# An antibody Fv against a YCII-related domain from Planomonospora

A valine set between a glycine and a proline, in a glycine-rich loop, was the most distinctive residue of this site. The target was a YCII-related domain-containing protein from Planomonospora, possibly just one domain of it.

Target sequence: MLAYPVSTPQGPPRIWAVILNELVLAGRPCADWWQLYRPRFETSGQVTVLGSGVPGDLIQLGPYDRETADFIRGHLIEHDVPQGAVKIRRWKAKP

Starting Fv: VH: QVQLVQSGPEVKKPGTSMKISCKASGFISLQIFVQWVRQARGQRLEWIGWIIVDNGKTNYAQKFQERVTITRDMSTSTAYMELSSLRSEDTAVYYCAAIDIEDFTDPYWGQGTLVTVSS VL: DIQMTQSPSSLSASVGDRVTITCRASQSIERALNWYQQKPGRAPKLLIYADGDLASGVPSRFSGSGSGTDFTLTISSLQPEDFATYYCQQGKADGSTFGQGTKLEIK

Predicted complex (target, then binder):
Amino acid sequence: MLAYPVSTPQGPPRIWAVILNELVLAGRPCADWWQLYRPRFETSGQVTVLGSGVPGDLIQLGPYDRETADFIRGHLIEHDVPQGAVKIRRWKAKP
Amino acid sequence: QVQLVQSGPEVKKPGTSMKISCKASGFISLQIFVQWVRQARGQRLEWIGWIIVDNGKTNYAQKFQERVTITRDMSTSTAYMELSSLRSEDTAVYYCAAIDIEDFTDPYWGQGTLVTVSS
Amino acid sequence: DIQMTQSPSSLSASVGDRVTITCRASQSIERALNWYQQKPGRAPKLLIYADGDLASGVPSRFSGSGSGTDFTLTISSLQPEDFATYYCQQGKADGSTFGQGTKLEIK
């Protein structure tokens, strides 16, 4: 008998984003490394262009659960992306 | 507090060059970008280019690519913007703005430098 | 080049009014849209980045929203210090362009 709504257990919510300021990569060795990996995020539809201040190169990677977002941020930092260039925020849908 | 002070106004003849300085004090980060924009009277803002102070890497808007050079002197915390082959259309107020990667939502602006190009 | 068209070019309003300014991009710029306030003789001030995120120290009466090509700046209750010219700027990588501005005047 199926008289009630059935909820399927969900994994951790995918509401998180990794915000990367690509401007700070210019002229650094990590820029070459990032050019190898950026397409993986692009082809999977994970990249949104945000812009930034005057002017800026912010992008949003997501959506992820928190553990995955933390892993991606850590991975970027391990490849010498400056910590200030990578932040975790709530994900905002692409228009 | 962080403060950007630009060099004073200039009057130039067509075909010459001008060079504006932007001196920063009260640095809040080792990773600072200095950007340059201009605004002619009654016109919209125009982005010119930027420099990463730490390593000297630059990027220029295509419109200015052949005429602009942006440099810095780390010992004096000063960025420079030079524009060559001046024309009357280059008459504008030129602004520098500094962006700290730790606080990229709060750019600091210089006071502006009026450059007048007239024959 | 991505063309940015603002509307209206000028606007008169009273303190306390709700004001809406729009900006249209000639092609999708996703969320890469900034709003600036500029007063005469002063440098521009960043209000909104990434379509709707408030810059540091900007009052919450300012808000932004967008659809990838059509963007709106709203001031929910106009204050005397808000009379200025407002510019949108597309922030998609390489080749940044500004709208022509919207002058907001006291009625």

All structures and binding changes were computed rather than measured, and came from a model's assessment of each variant's interface. Numbering is sequential along each chain. Antibody residues are marked heavy or light, and unmarked residues belong to the target.

## The V54 loop and the V49 strand

Trial 1 changed Q to E at heavy position 35 and N to G at light position 34, and computed binding went down sharply from the start. Heavy Q35 had rested against V54, the loop valine, while light N34 had hydrogen-bonded to the S52 backbone. The variant could not be placed reliably. A charge beside the valine and a missing hydrogen bond were both plausible costs.

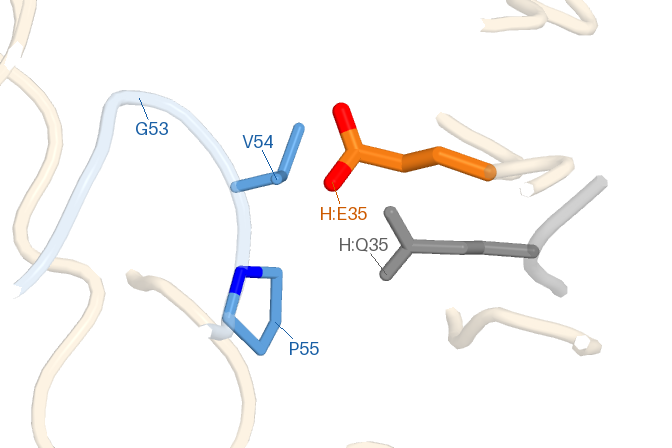
Q to E at heavy position 35, with the old side chain gray, the new one orange and target residues G53, V54 and P55 blue. These views use one predicted model apiece and draw its polar contacts as dashes; a bond that most other predictions lack is treated as absent in the text.

Trial 2 combined Q to D at heavy position 31, E to G at light position 30 and A to T at light position 32. It was predicted to bind far more weakly than the start. Heavy Q31 had hydrogen-bonded to R28, and light E30 and light A32 to the V49 backbone. With no dependable new pose, disruption along that strand was only a possibility.

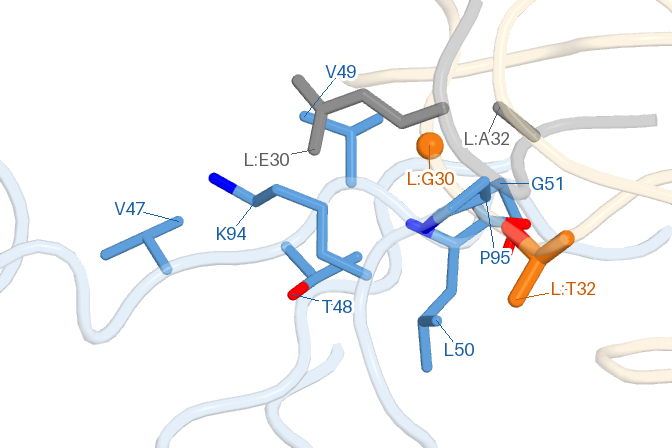
A to T at light position 32 and E to G at light position 30 near T48, V49 and L50, with the variant laid onto the earlier pose.

Trial 3 made E to N at light position 30 and G to S at light position 91, and computed binding fell steeply. Light G91 had only grazed G51 and G56. The shorter asparagine may have missed the V49 backbone that light E30 reached, but the pose was too uncertain to tell. The start remained the running best.

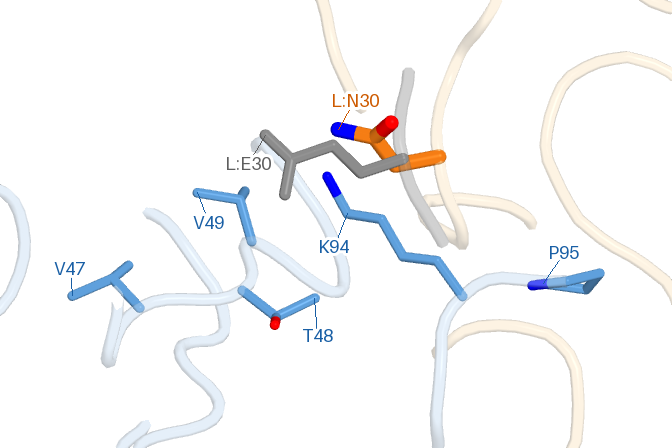
E to N at light position 30, beside T48, V49 and K94.

## The L23 helix and the edge near K92

Trial 4 changed F to V at heavy position 33 and G to D at light position 52. The variant was predicted to bind more tightly and became the running best. Heavy F33 had lain against L23 and V24, whereas valine only brushed L23 and V54. Light D52 formed a salt bridge with K92, where glycine had made no lasting contact. The charge pair may have outweighed the lost packing, or the smaller side chain may itself have fitted better.

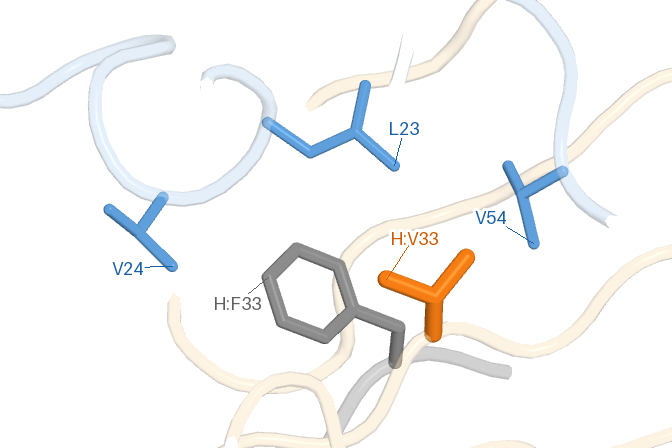
F to V at heavy position 33, beside L23, V24 and V54.

Trial 5 introduced F to G at heavy position 104, R to Y at light position 31 and A to N at light position 93. Computed binding went far down, and no reliable pose emerged. Heavy F104 had covered N21, L58 and K87, and light R31 had stretched along T48, L50 and K92. Disturbing either seemed costlier than losing the faint contact of light A93 with P55.

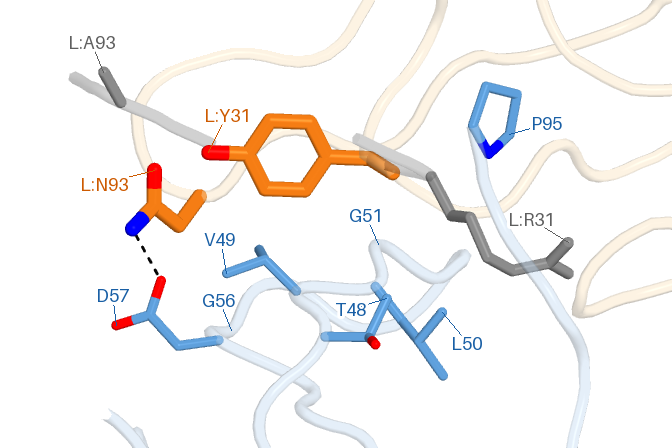
R to Y at light position 31 and A to N at light position 93, near T48, L50 and G56.

Trial 6 paired I to L at heavy position 101 with A to T at light position 32, and was predicted to bind much more weakly. The leucine kept V24 and added L23. The threonine met L50 and G51 instead of V49 and L50, while light E30 lost its hold on V49 and light R31 left T48. This suggested that a branched side chain had pushed the light loop out of place.

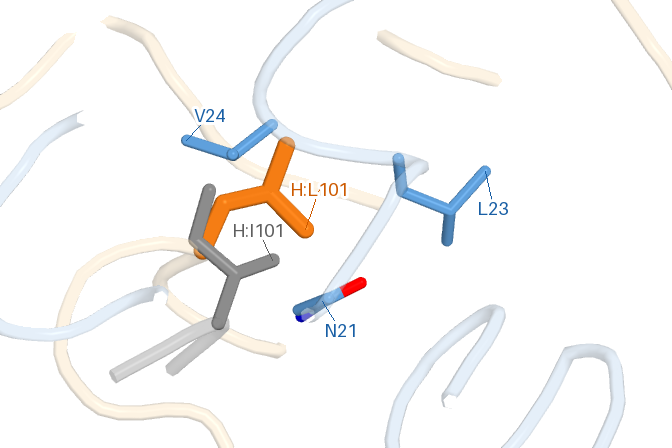
I to L at heavy position 101, beside N21, L23 and V24.

## The pocket around V54

Trial 7 made three heavy edits: Q to W at position 35, I to A at position 99 and F to I at position 104. Computed binding went up, and all three were carried forward. Heavy position 35 traded a hydrogen bond to the G53 backbone for packing against V54, a contact that heavy position 99 gave up. The small alanine may have made room for the tryptophan ring. Heavy I104 kept only a slight contact with N21, and no single edit could be credited.

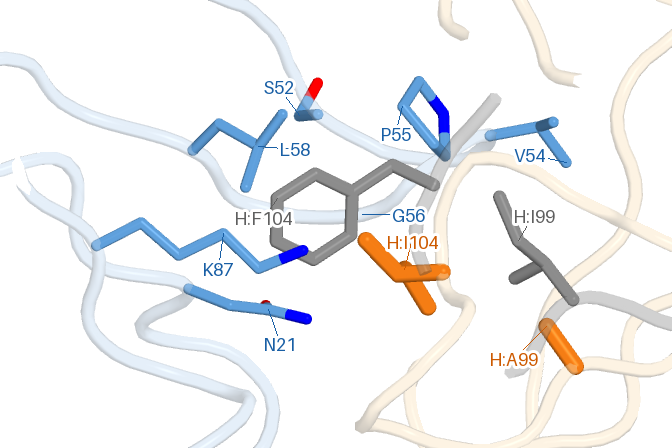
F to I at heavy position 104 and I to A at heavy position 99, near N21, V54 and L58.

Trial 8 changed P to F at heavy position 107 and N to Y at light position 34, and computed binding dropped a long way. Neither position had touched the target consistently in the running best. The phenylalanine now skimmed V54, the tyrosine pressed against G51, V54 and P55, and light R31 lost P95. Two more rings may have overfilled the space around the loop.

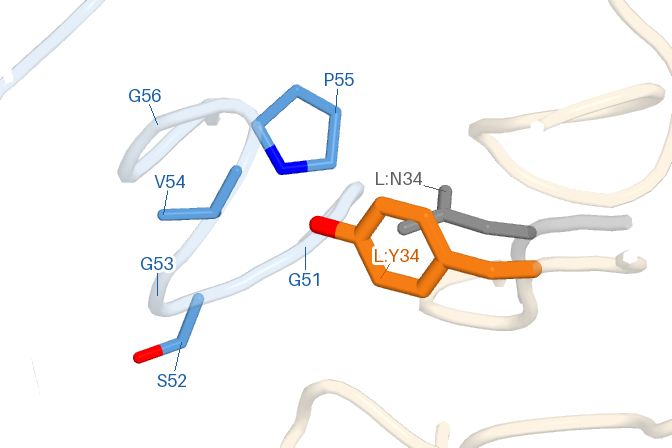
N to Y at light position 34, beside G51, V54 and P55.

Trial 9, with I to F at heavy position 104 and T to S at heavy position 105, was predicted to bind more weakly. The restored phenylalanine reached N21, S52 and L58, while heavy position 105 had no stable contact before or after. Light A50 lost L50, but heavy W35 and heavy W50 gained P55, so the contacts did not readily explain the decline.

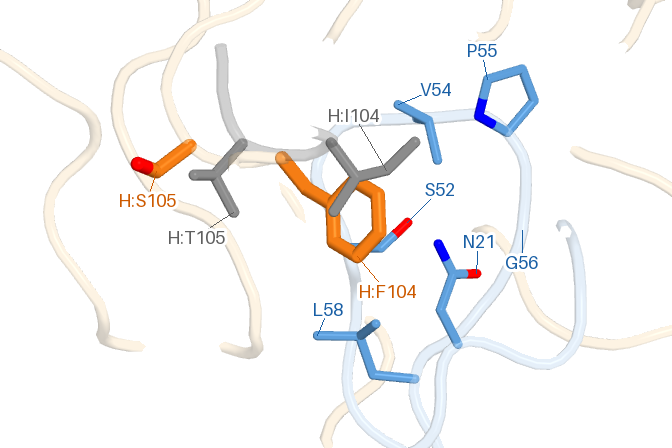
I to F at heavy position 104 and T to S at heavy position 105, near N21, S52 and L58.

## The rim at G84, R28 and A26

In trial 10, E to M at heavy position 102 and A to Q at light position 32 sent computed binding sharply down. Heavy E102 had sat against G84, and light A32 against V49 and L50. The model found no convincing placement. Glutamine may have been too large for the alanine's place, although removing the acid could also have mattered.

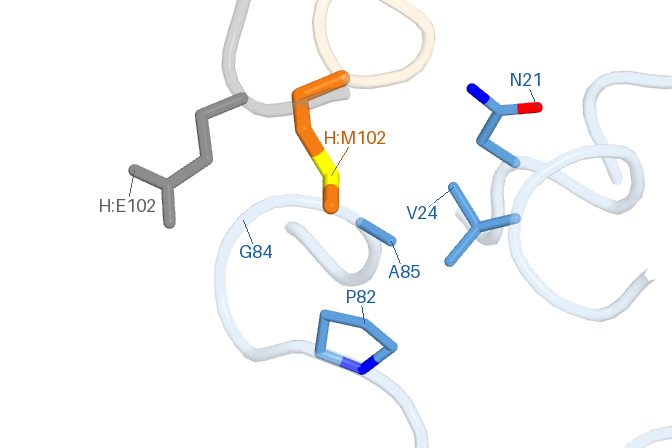
E to M at heavy position 102, near P82, G84 and A85.

Trial 11 made Q to D at heavy position 31 and I to L at heavy position 52. Computed binding stayed about level, and neither edit was kept. The aspartate turned a marginal contact with R28 into a salt bridge, and leucine met L23 as isoleucine had. A surface salt bridge often gains little over contact with water, which may have applied here.

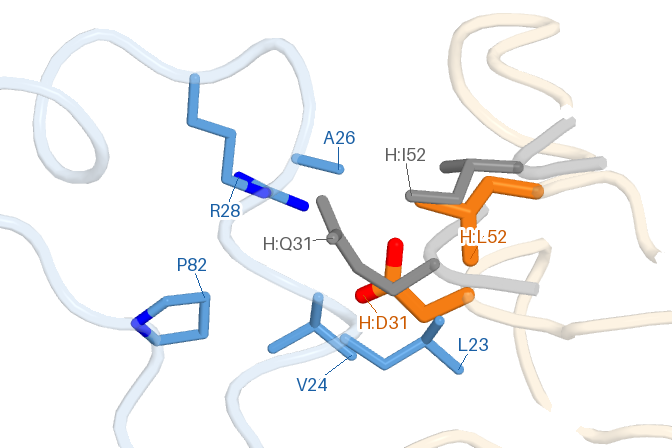
I to L at heavy position 52 and Q to D at heavy position 31, beside L23, R28 and P82.

Trial 12 changed N to S at heavy position 55 and D to F at light position 53, and the variant was predicted to bind far more weakly. Serine lost the asparagine's hydrogen bond to the A26 backbone. Phenylalanine lay against R89 and K92 in place of a salt bridge to K92. The new packing apparently could not replace those polar links.

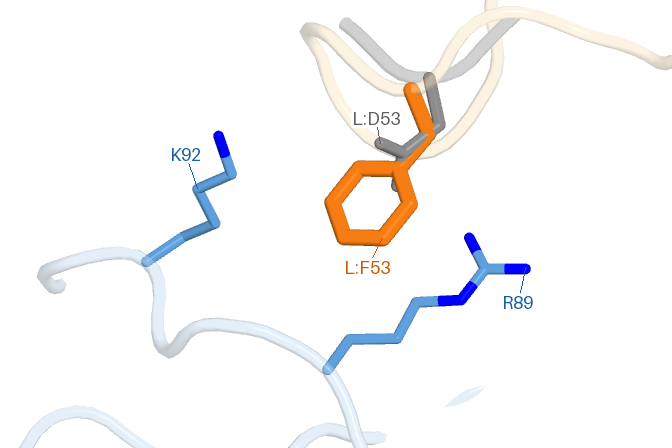
D to F at light position 53, beside R89 and K92.

## The two flanks at L50 and V24

Trial 13 combined R to E at light position 31 with A to I at light position 50, and computed binding went down. Light R31 had spanned T48, L50, K92 and P95 and hydrogen-bonded to the V49 and A93 backbones. Glutamate instead met L50 and G51, and light position 50 moved from L50 to L58. The whole pose shifted and heavy W35 lost V54, suggesting that these light residues had helped align the interface.

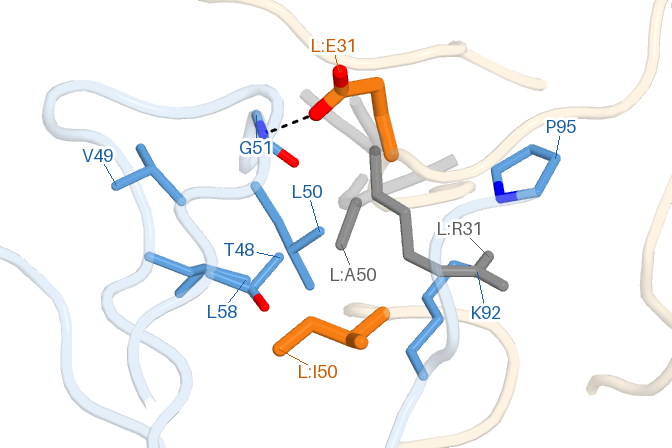
R to E at light position 31 and A to I at light position 50, near L50, G51 and L58.

Trial 14 joined I to L at heavy position 101 with G to S at light position 91. Predicted to bind more tightly, it became the running best. Heavy L101 added L23 to its V24 contact and hydrogen-bonded through its backbone to N21, while neighbouring heavy E102 gained a bond to the G84 backbone. Light S91 settled against G53, where glycine had only skirted the loop. Both edits had appeared in weaker variants, which cast suspicion on their partners in trials 3 and 6, though the background had since changed.

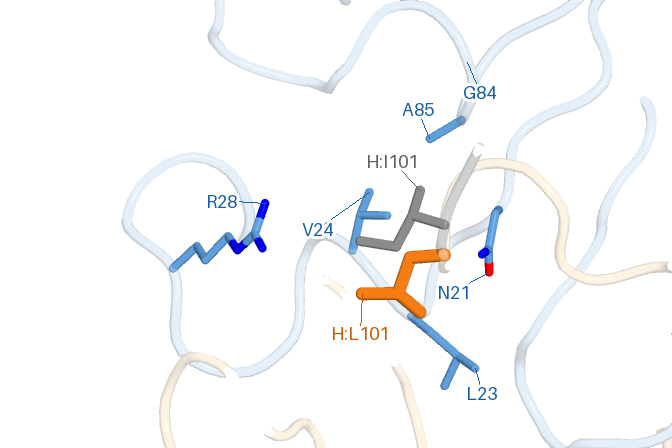
I to L at heavy position 101, near N21, L23, V24 and G84.

Trial 15 changed E to W at light position 30 and R to E at light position 31, and computed binding fell heavily. Tryptophan spread over T48, V49, K94 and P95, but glutamate hardly reached L50 and K92. Both positions lost their hydrogen bonds to the V49 backbone, and heavy D54 lost its salt bridge to R28. Added surface seemed a poor substitute for those bonds.

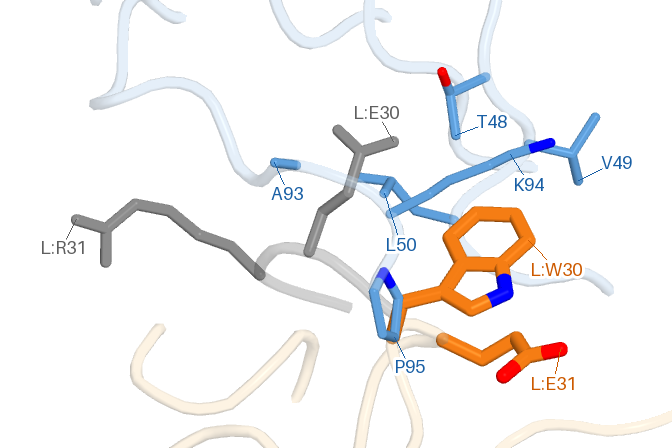
E to W at light position 30 and R to E at light position 31 near V49, K94 and P95, with the old binder laid onto the new pose.

Trial 16 made N to R at heavy position 55, R to K at light position 31 and A to G at light position 32. The result was predicted to bind more weakly. Heavy R55 bonded to the L23, V24 and A26 backbones but approached the like-charged R28. Light K31 formed a salt bridge with D57 and paired its backbone with G51 instead of V49, while light G32 let go of L50. The pose shifted, so keeping a positive charge at light position 31 was apparently insufficient in this combination.

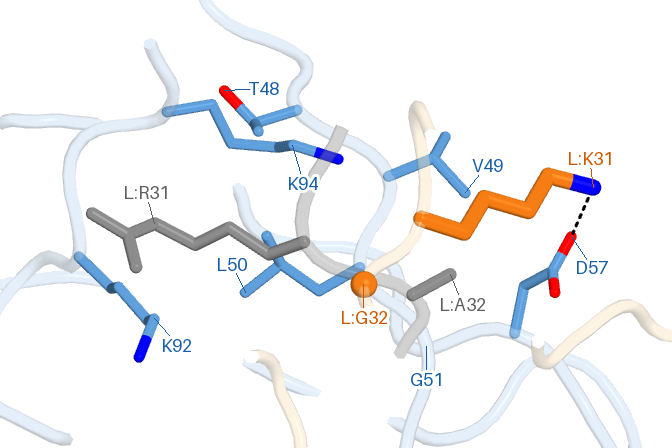
R to K at light position 31 and A to G at light position 32, near V49, G51 and D57.

## The whole interface

The best design came from trial 14: VH: QVQLVQSGPEVKKPGTSMKISCKASGFISLQIVVWWVRQARGQRLEWIGWIIVDNGKTNYAQKFQERVTITRDMSTSTAYMELSSLRSEDTAVYYCAAADLEDITDPYWGQGTLVTVSS VL: DIQMTQSPSSLSASVGDRVTITCRASQSIERALNWYQQKPGRAPKLLIYADDDLASGVPSRFSGSGSGTDFTLTISSLQPEDFATYYCQQSKADGSTFGQGTKLEIK

It carried the edits of trials 4, 7 and 14, had a confidently modelled interface, and was predicted to bind far more tightly than the start.

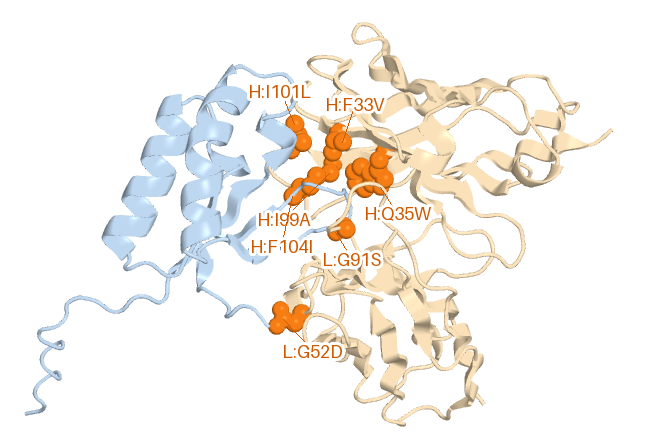
The final complex, with the target pale blue, the binder pale orange and side chains that differ from the start as orange spheres.

Because edits always came in groups, preferences at single positions remained inferences. At the centre, the predictions favored aromatic packing around V54 from heavy W35, heavy W47 and heavy W50, alongside smaller residues at heavy positions 33, 99 and 104. They also favored aliphatic heavy L101 against L23 and V24, and small, polar light S91 against G53.

At the rim, the favored design set acids against the target's basic residues: light D52 and light D53 at K92, heavy D54 at R28 and heavy D103 at K87. Heavy N55 and heavy E102 bonded to the target's backbone.

Along V49 and L50, the predictions favored keeping light E30, light R31 and light A32 with their hydrogen bonds to the backbone, since every trial that altered any of them lowered computed binding. They also argued against glycine or tyrosine at light position 34, further rings around the V54 loop, and trading polar anchors for bulk.